The surface this binder covers lies near the N-terminus of a YgjP-like metallopeptidase domain-containing protein from the Patescibacteria group. It consists of an exposed strand edge, a loop and a neighbouring helical stretch. The 63-residue minibinder pairs its first strand with that edge and lays its second helix against the target's helical face.

Target sequence: MRLALYRDGRVVLTLPFFVSYRRGRTFLESKRDWIREKTKDLVSRPENILHRGSKKEYRDSRKSARQLIEERLKYFQQFYAVTWKRVSIRNQKTRWGSCSRTGSLSFNYRLLLLPPHLRDYIVVHEMCHLKELNHSRRFWALVAKTFPDYKELRRELKPL

Starting binder: MSEEERRVKFRVFLRPEKGGREFLLASYYIDENGNIVEAEKKKLPFPFPNPEDYVKEIAEILQ

The two are predicted to dock like this:
């Protein structure tokens, strides 16, 4: 008897059909805490946060998200000496933020739901695009001014 | 892909034979409140003892 949980969210129960329900249930009950911990981890992952929410949550959170993001932009501005044209708060399920060639910044309202270190990394990432549009060596050198650990943060934000 | 398919986060499979194929039993998504919700439930194409009871047990654990 085996239980596997994969990073893509597959839960695979390997039970030969010879196994009685009693034995199968006892096995599954023995895995209860393990299942709960592993599924809790999957739900809290950044990629899963992107798929949460409702139009009501977006409307109710836009002001708080804007306030937080603008506060963080102002804080990090002292390290990068950049200016931006506009800040938009979006309800996208595919990305955390973006920067246009004209200096408009966009951020997902779900940044409110991320741990502070990931949220701040995303803010700095988009700020650095105001100087370097491509993910060049120069771009990453800018990010590293405040996030020298950016490689780890990228891994935490990647889909599994 | 439908919007519901893009929202599905967990798929529960039965493997009735070691090294054999997997059969989908149920799919789940995360609702706006962060709760795990059943999206789909499938019948097995063969007899198996208590497949619905295993799905019920896993669903209770996932809650």
């Amino acid at each position: 008897m085996r239980l596997a949980l994969y990073r893509d969210g597959r839960v695979v129960l390997t039970l030969p059909f010879f196994v009685s329900y009693r034995r199968g249930r006892t096995f599954l009950e023995s895995k209860r805490d393990w299942i709960r911990e592993k599924t809790k981890d999957l739900v809290s992952r950044p990629e899963n946060i992107l798929h949460r929410g409702s139009k009501k949550e977006y409307r109710d959170s836009r002001k708080s998200a804007r306030q937080l993001i603008e506060e963080r932009l102002k804080y990090f501005q002292q390290f990068y000496a950049v200016t931006w044209k506009r800040v938009s708060i979006r309800n996208q399920k595919t990305r955390w933020g973006s920067c246009s060639r004209t200096g408009s910044l966009s951020f997902n309202y779900r940044l409110l739901l991320l741990p502070p270190h990931l949220r701040d990394y995303i803010v700095v990432h988009e700020m650095c695009h105001l100087k370097e549009l491509n993910h060049s060596r120069r771009f990453w050198a800018l990010v590293a001014k405040t996030f020298p650990d950016y490689k780890e943060l990228r891994r935490e934000l990647k889909p599994l | 892909m439908s919007e519901e398919e893009r929202r599905v986060k967990f798929r529960v499979f039965l493997r009735p034979e070691k090294g054999g194929r997997e059969f989908l039993l149920a799919s789940y998504y995360i609702d706006e409140n962060g709760n795990i919700v059943e999206a789909e439930k499938k019948k097995l194409p063969f007899p198996f003892p208590n497949p619905e009871d295993y799905v019920k047990e896993i669903a209770e654990i996932l809650q």

Every structure here is computed, and every verdict on binding comes from a prediction, not a measurement. Each round makes one change to the baseline, the best design so far, which stays as it is unless a change is explicitly kept.

## Round 1: Ile61 to Tyr

Ile61, on the binder's second helix, rests against the target's Arg32 and Ile35 and hydrogen bonds to Arg36 through its backbone. Does Tyr here make a better, worse or equivalent predicted binder?

Result: A far worse one, with no reliable docked structure. The long, rigid ring may not fit where compact isoleucine does.

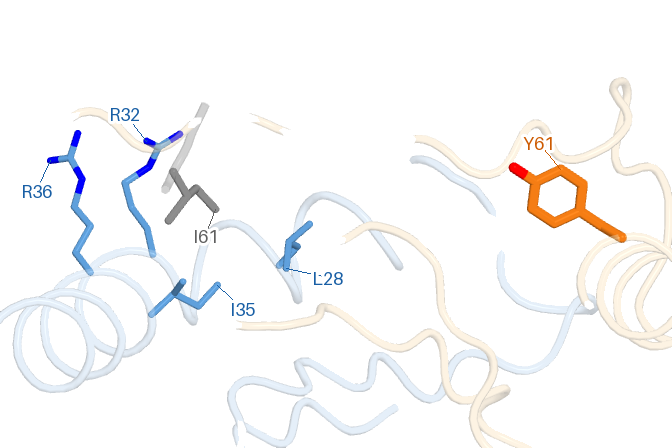
Ile61 to Tyr overlaid on the earlier pose, with the old side chain gray, the new one orange and the target's Leu28, Arg32, Ile35 and Arg36 blue. These views use one predicted model apiece and draw its polar contacts as dashes; the text counts only contacts that most of the models share.

## Round 2: Phe10 to Gln

Phe10, on the binder's first strand, sits against the target's Gly9, Thr39, Leu42 and Val43. Does Gln raise predicted binding?

Result: It doesn't; it lowers it sharply, and the binder's placement becomes uncertain. A polar amide is probably a poor substitute for a ring on this largely nonpolar patch.

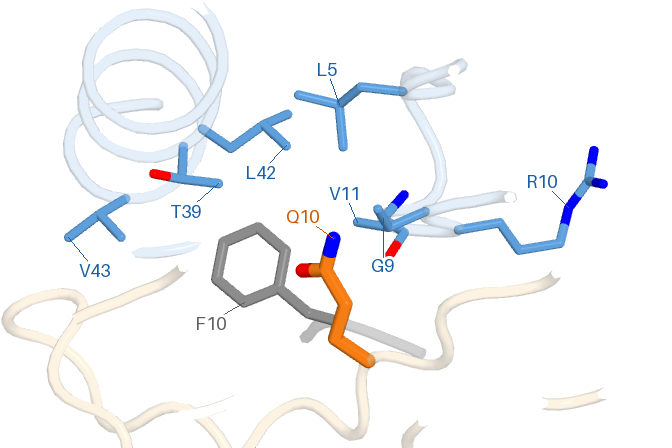
Phe10 to Gln overlaid on the earlier pose, near the target's Gly9, Thr39, Leu42 and Val43.

## Round 3: Glu57 to Leu

The binder's helical Glu57 forms a salt bridge with the target's Arg25 and touches Leu28, but also lies near the like-charged Glu29. Does Leu favour or disfavour modelled binding?

Result: It favours binding, and the change is kept. Leu57 lies against the target's Arg25 and Leu28. Nonpolar contact and relief from repulsion plausibly outweigh the lost salt bridge, even though the binder's Glu60 now approaches the target's Glu29.

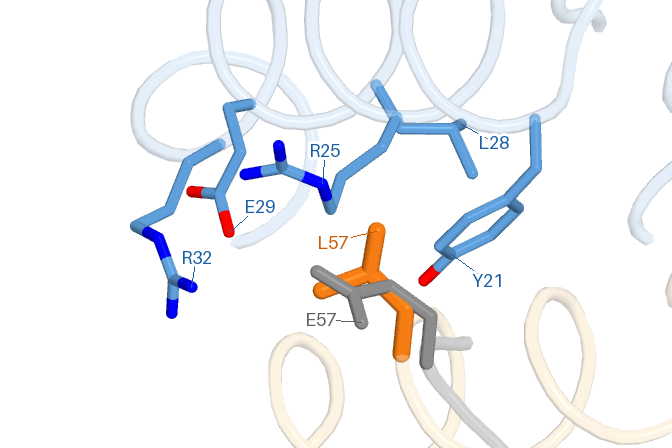
Glu57 to Leu, with the target's Arg25, Leu28 and Glu29.

## Round 4: Pro49 to Tyr

Pro49, in a binder loop, only grazes the target's Phe17 and Val19. Is predicted binding diminished with Tyr?

Result: Yes, greatly, and no convincing complex emerges. Proline restricts the backbone, so its job may be to shape the loop more than to touch the target.

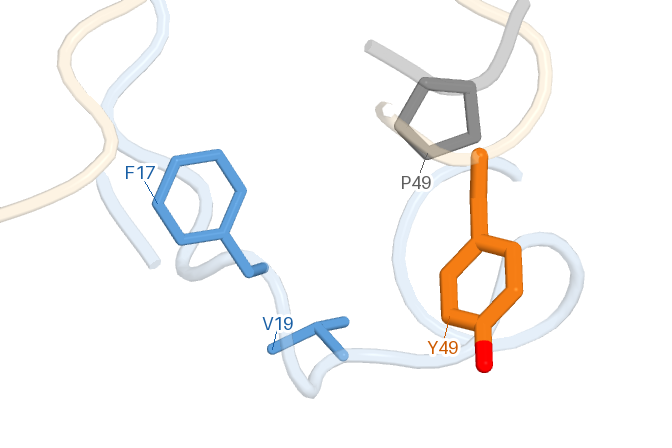
Pro49 to Tyr, with the target's Phe17 and Val19.

## Round 5: Glu60 to Phe

Glu60, on the binder's second helix, sits near the target's Glu29 and forms a salt bridge with Arg32. Is the Phe variant expected to bind better, worse or equally well?

Result: Worse. The binder shifts, bringing its Leu57 against the target's Glu29, while Phe60 merely brushes the target's Arg36. The repulsion is gone, but the ring seems to find too little surface to repay the lost salt bridge.

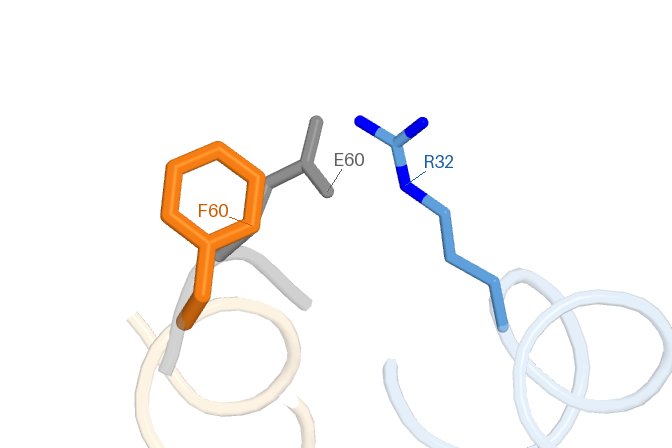
Glu60 to Phe, with the target's Arg32.

## Round 6: Tyr54 to Lys

The binder's helical Tyr54 nestles among the target's Leu13, Leu15, Tyr21 and Gly24, and hydrogen bonds to the backbone of Ser20. Does Lys strengthen predicted binding?

Result: It doesn't; it weakens it severely, leaving no dependable pose. A thin, charged chain probably cannot replace a broad ring in these nonpolar surroundings.

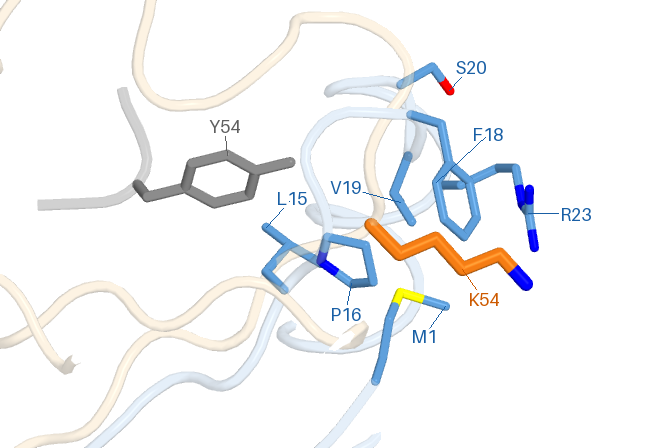
Tyr54 to Lys overlaid on the earlier pose, near the target's Leu15, Val19, Ser20 and Arg23.

## Round 7: Phe48 to Met

Phe48 reaches from a binder loop to the target's Leu15 and Phe17. Does Met help or hinder computed binding?

Result: It hinders it badly. Met48 makes only glancing contact with the target's Leu15. The binder's Leu14 gains contact with that residue, and its Pro16 a backbone hydrogen bond with the target's Phe17, but these apparently cannot replace a flat aromatic face.

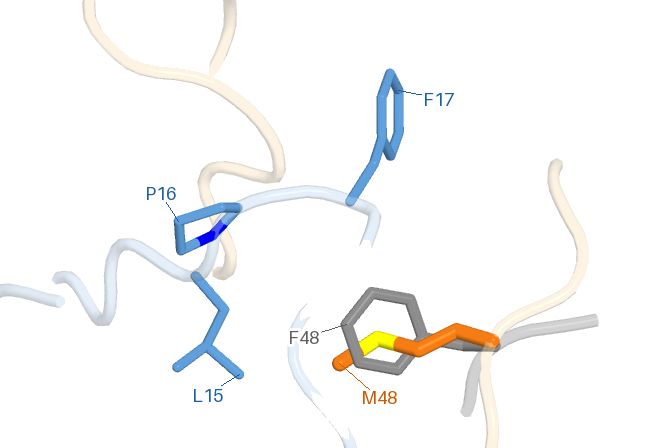
Phe48 to Met, with the target's Leu15, Pro16 and Phe17.

## Round 8: Pro16 to His

Pro16, on the binder's first strand, leans on the target's Phe17. Does predicted binding fall with His?

Result: Yes, it falls. His16 still touches that ring, and the binder gains contact from Leu14 to the target's Leu13 and a backbone hydrogen bond from Glu17 to the target's Leu15. However, the binder's Phe46 leaves the target's Phe17, and its Tyr54 loses the Ser20 bond. Histidine may disturb the packing around it.

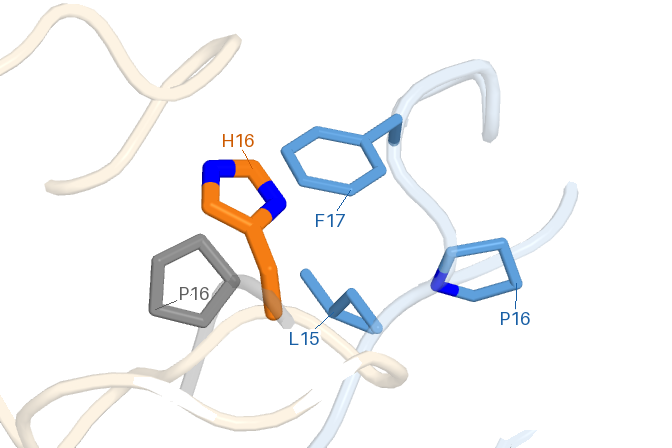
Pro16 to His near the target's Leu15, Pro16 and Phe17, with the old binder overlaid on the new pose.

## Round 9: Arg15 to Gln

The binder's Arg15 lies across the target's Val12 and Thr14, while its backbone pairs with Leu13 and Leu15. Is Gln predicted to be better, worse or equivalent?

Result: About equivalent. Gln15 keeps the pairing and the Thr14 contact, trading Val12 for a hydrogen bond to Thr14. The backbone seems to matter more here than the charge. The binder's Tyr54 again loses its bond to the target's Ser20, which suggests that bond is dispensable.

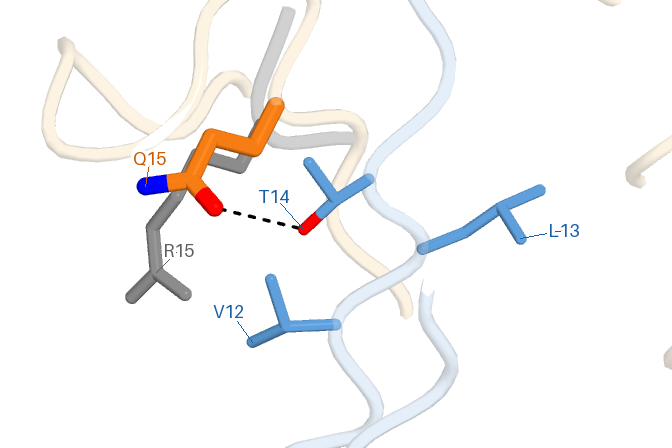
Arg15 to Gln, with the target's Val12, Leu13 and Thr14.

## Round 10: Phe13 to Ile

Phe13, on the same binder strand, covers the target's Arg10 and Val12 and pairs with the backbone of Val11 and Leu13. Does Ile raise modelled binding?

Result: It doesn't; binding is essentially flat. Ile13 preserves all these contacts, as might be expected of a nonpolar residue well suited to strands. Elsewhere, the binder's Leu14 and Glu17 gain contacts while its Glu22 and Tyr54 lose some.

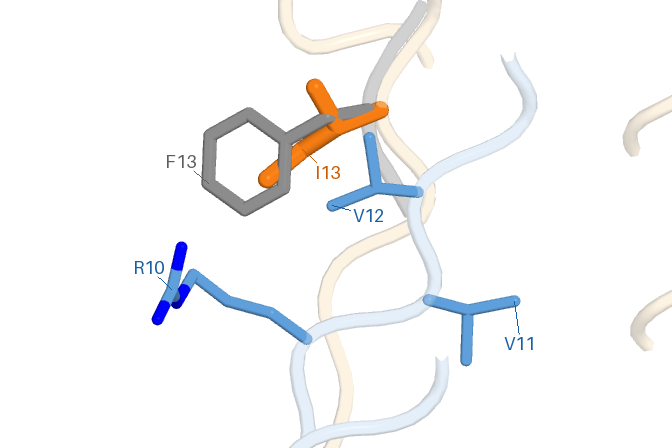
Phe13 to Ile, with the target's Arg10, Val11 and Val12.

## Round 11: Pro49 to Phe

The binder's Pro49 lightly touches the target's Phe17 and Val19. Does Phe, which lacks tyrosine's hydroxyl, favour or disfavour predicted binding?

Result: It strongly disfavours it, and the docking is unresolved. Since both rings fare badly, bulk or the loss of proline's stiffness is a likelier cause than the hydroxyl.

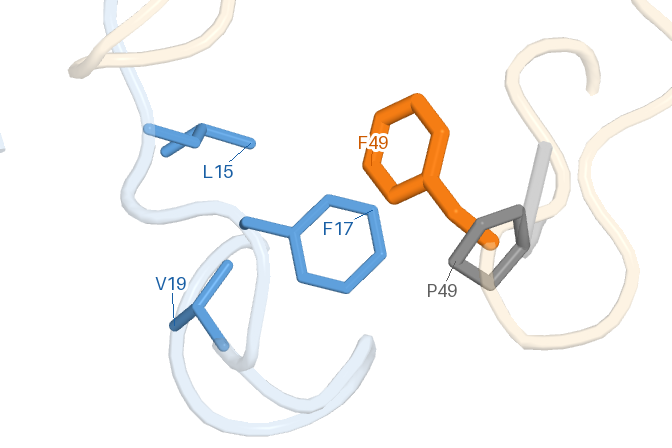
Pro49 to Phe, with the target's Leu15, Phe17 and Val19.

## Round 12: Tyr54 to Met

The binder's Tyr54 fills the space between the target's Leu13, Leu15, Tyr21 and Gly24. Is computed binding diminished with uncharged Met?

Result: Yes, drastically, with no trustworthy pose. Lysine's charge is therefore unlikely to be the whole story in round 6; the ring's shape probably matters too.

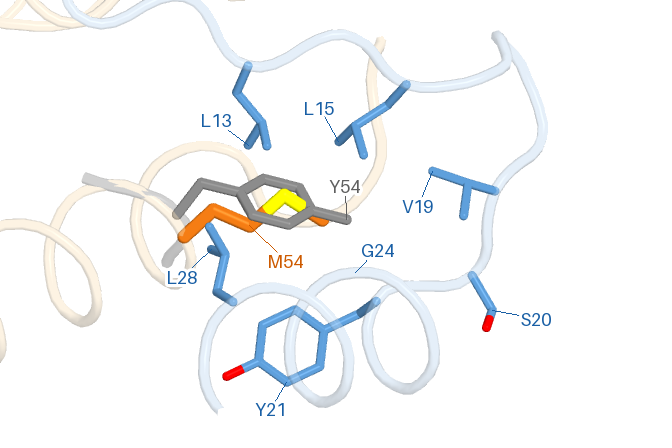
Tyr54 to Met, with the target's Leu13, Leu15, Tyr21 and Gly24.

## Round 13: Tyr54 to Arg

Besides that packing, the binder's Tyr54 hydrogen bonds to the target's Ser20 backbone. Does Arg, which can also donate hydrogen bonds, give a better, worse or equivalent predicted binder?

Result: A much worse one, which cannot be placed with confidence. Arginine's tip is flat, but it is also charged and likely ill suited to lying among leucines.

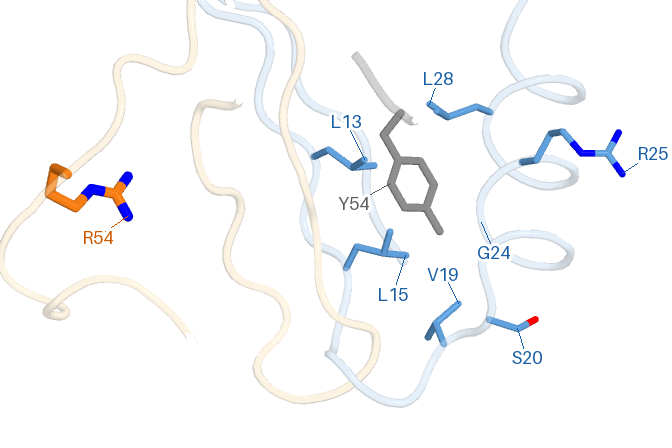
Tyr54 to Arg overlaid on the earlier pose, near the target's Leu13, Leu15, Ser20 and Gly24.

## Round 14: Pro16 to Val

The binder's Pro16 meets the target's Phe17 near the end of the paired strands. Does Val improve predicted binding?

Result: It does, and Val16 joins Leu57 in the baseline. It holds the Phe17 contact as the pose shifts. The binder's Glu17 now pairs with the backbone of the target's Leu15 and Phe17, and its Leu14 reaches the target's Leu13. The binder's Glu22 leaves the target's Arg10 and Val12, and its Asn50 leaves the target's Tyr21.

Removing proline probably lets the strand pairing extend. Histidine allows some of that too and still loses, so valine's compact, strand-friendly shape seems important.

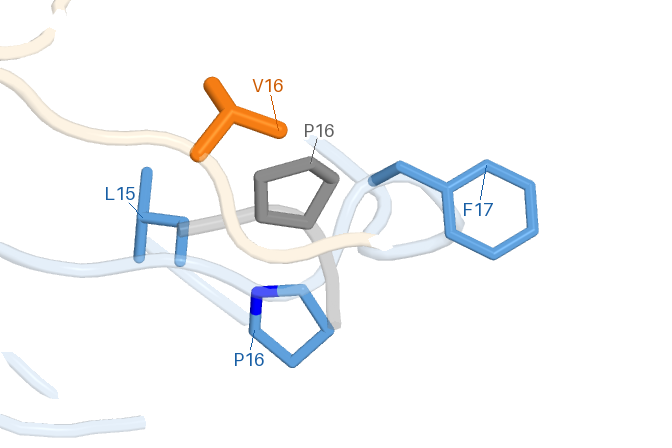
Pro16 to Val near the target's Leu15, Pro16 and Phe17, with the old binder overlaid on the new pose.

## Round 15: Tyr54 to Arg on the Val16 baseline

The binder's Tyr54 still contacts the target's Leu13, Leu15, Tyr21 and Gly24, now without the Ser20 bond. Does Arg favour or disfavour modelled binding in this setting?

Result: It disfavours it heavily, again without a credible pose. With no hydrogen bond to lose, this points to ring packing as tyrosine's main contribution.

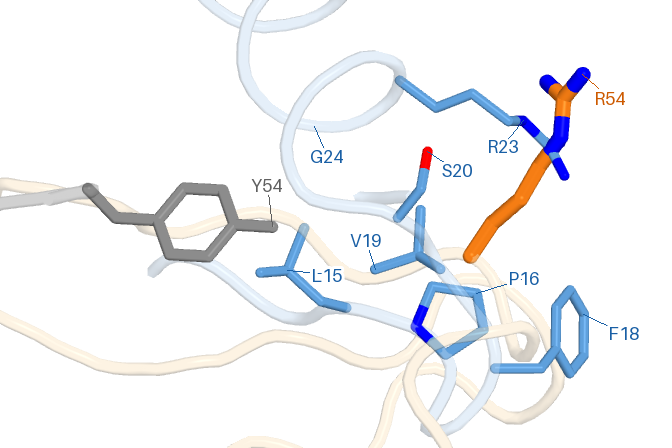
Tyr54 to Arg overlaid on the earlier pose, near the target's Leu15, Val19, Ser20 and Gly24.

## Round 16: Leu14 to Met

Leu14, on the binder's first strand, touches the target's Leu13. Is predicted binding reduced with Met?

Result: No, it is about the same. Met14 keeps the contact, suggesting that either similarly sized nonpolar chain will serve. The binder's Tyr54 gains the target's Leu28, while light rearrangement costs contacts with the target's Val19 and Val43.

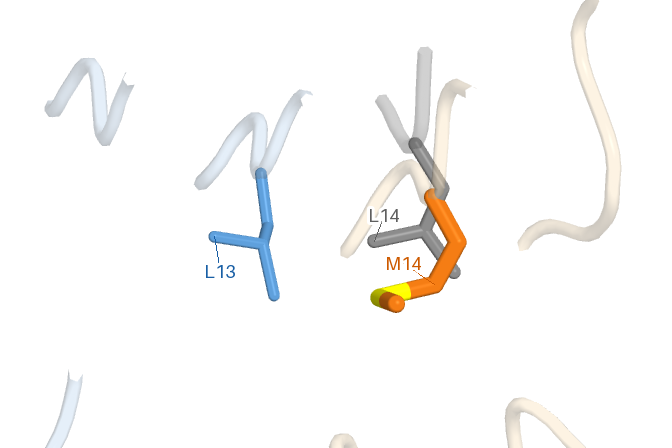
Leu14 to Met, with the target's Leu13.

## Round 17: Val37 to Thr

Val37, on the binder's third strand, has no consistent contact with the target. Should Thr give a better, worse or equivalent binder in the prediction?

Result: A better one, so the change is kept. Thr37 also stays clear of the target, and the binder's Phe10 loses touch with the target's Val43. The contacts do not explain this gain.

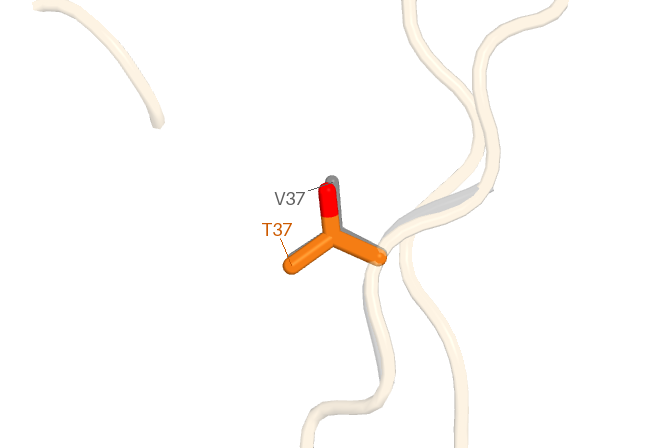
Val37 to Thr, with the old binder overlaid on the new pose and no target residue close enough to draw.

## Round 18: Arg21 to Phe

Arg21, on the binder's second strand, makes no lasting contact with the target. Does Phe raise expected binding?

Result: It doesn't; it lowers it. Phe21 finds no stable partner either, and the binder's Phe48 slips off the target's Val19. Any link between the two is unclear from the contacts.

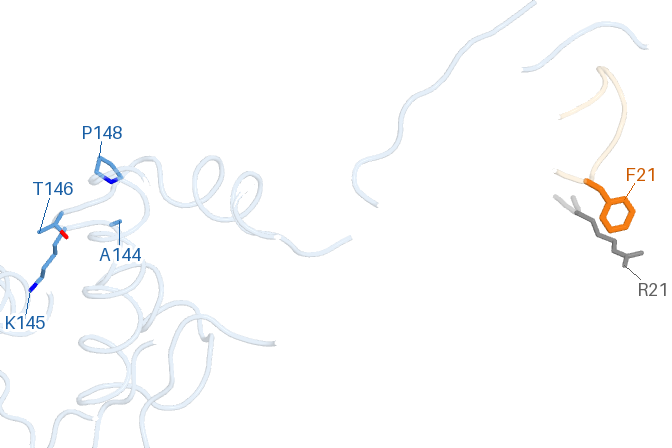
Arg21 to Phe, with the target's Ala144, Lys145, Thr146 and Pro148.

## Round 19: Glu22 to Phe

Glu22, on the binder's second strand, now forms a salt bridge with the target's Arg2 and rests on Thr14. Does Phe favour or disfavour predicted binding?

Result: It disfavours it. Phe22 keeps only the Thr14 contact, so the ring appears to give up a charge pair without finding new surface.

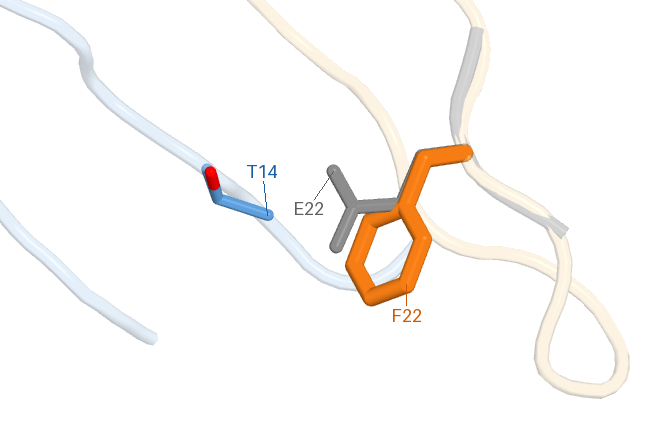
Glu22 to Phe beside the target's Thr14, with the old binder overlaid on the new pose.

## What this target wants

The best design overall carries Glu57 to Leu, Pro16 to Val and Val37 to Thr. It is predicted to bind far better than the starting design, with a confidently modelled interface.

Final binder: MSEEERRVKFRVFLRVEKGGREFLLASYYIDENGNITEAEKKKLPFPFPNPEDYVKLIAEILQ

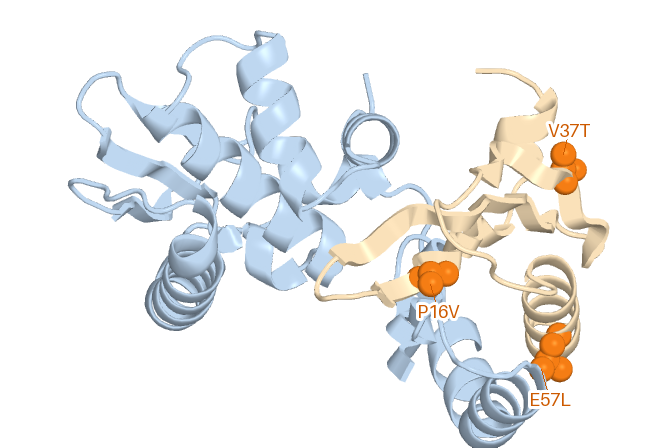
The final complex, with the target pale blue, the binder pale orange and the side chains that differ from the start as orange spheres.

The predictions favour a binder strand that pairs with the target's backbone from Gly9 to Phe17, through binder positions 11, 13, 15 and 17. Side chains along it have some latitude: Ile at 13, Met at 14 and Gln at 15 are each tolerated. At 16, compact Val beats both Pro and His.

Nonpolar packing appears to anchor the rest. The predictions favour aromatic rings at binder position 10, against the target's Gly9 and Thr39; at 48, against Leu15, Phe17 and Val19; and at 54, among Leu13, Leu15, Tyr21 and Gly24. Around the target's Leu28 and Ile35 they favour aliphatic partners, with Leu at binder position 57 and Ile at 61. They also prefer Pro at 49 and, for reasons unexplained, Thr at 37.

The changes to avoid, on these predictions, are swapping the anchoring rings for flexible or polar chains and adding rings at 49 or 61. Binder positions 21, 22 and 60 also do better with their charged residues than with Phe. In these models, giving up a salt bridge pays only at 57, where the replacement has a nonpolar surface to rest on.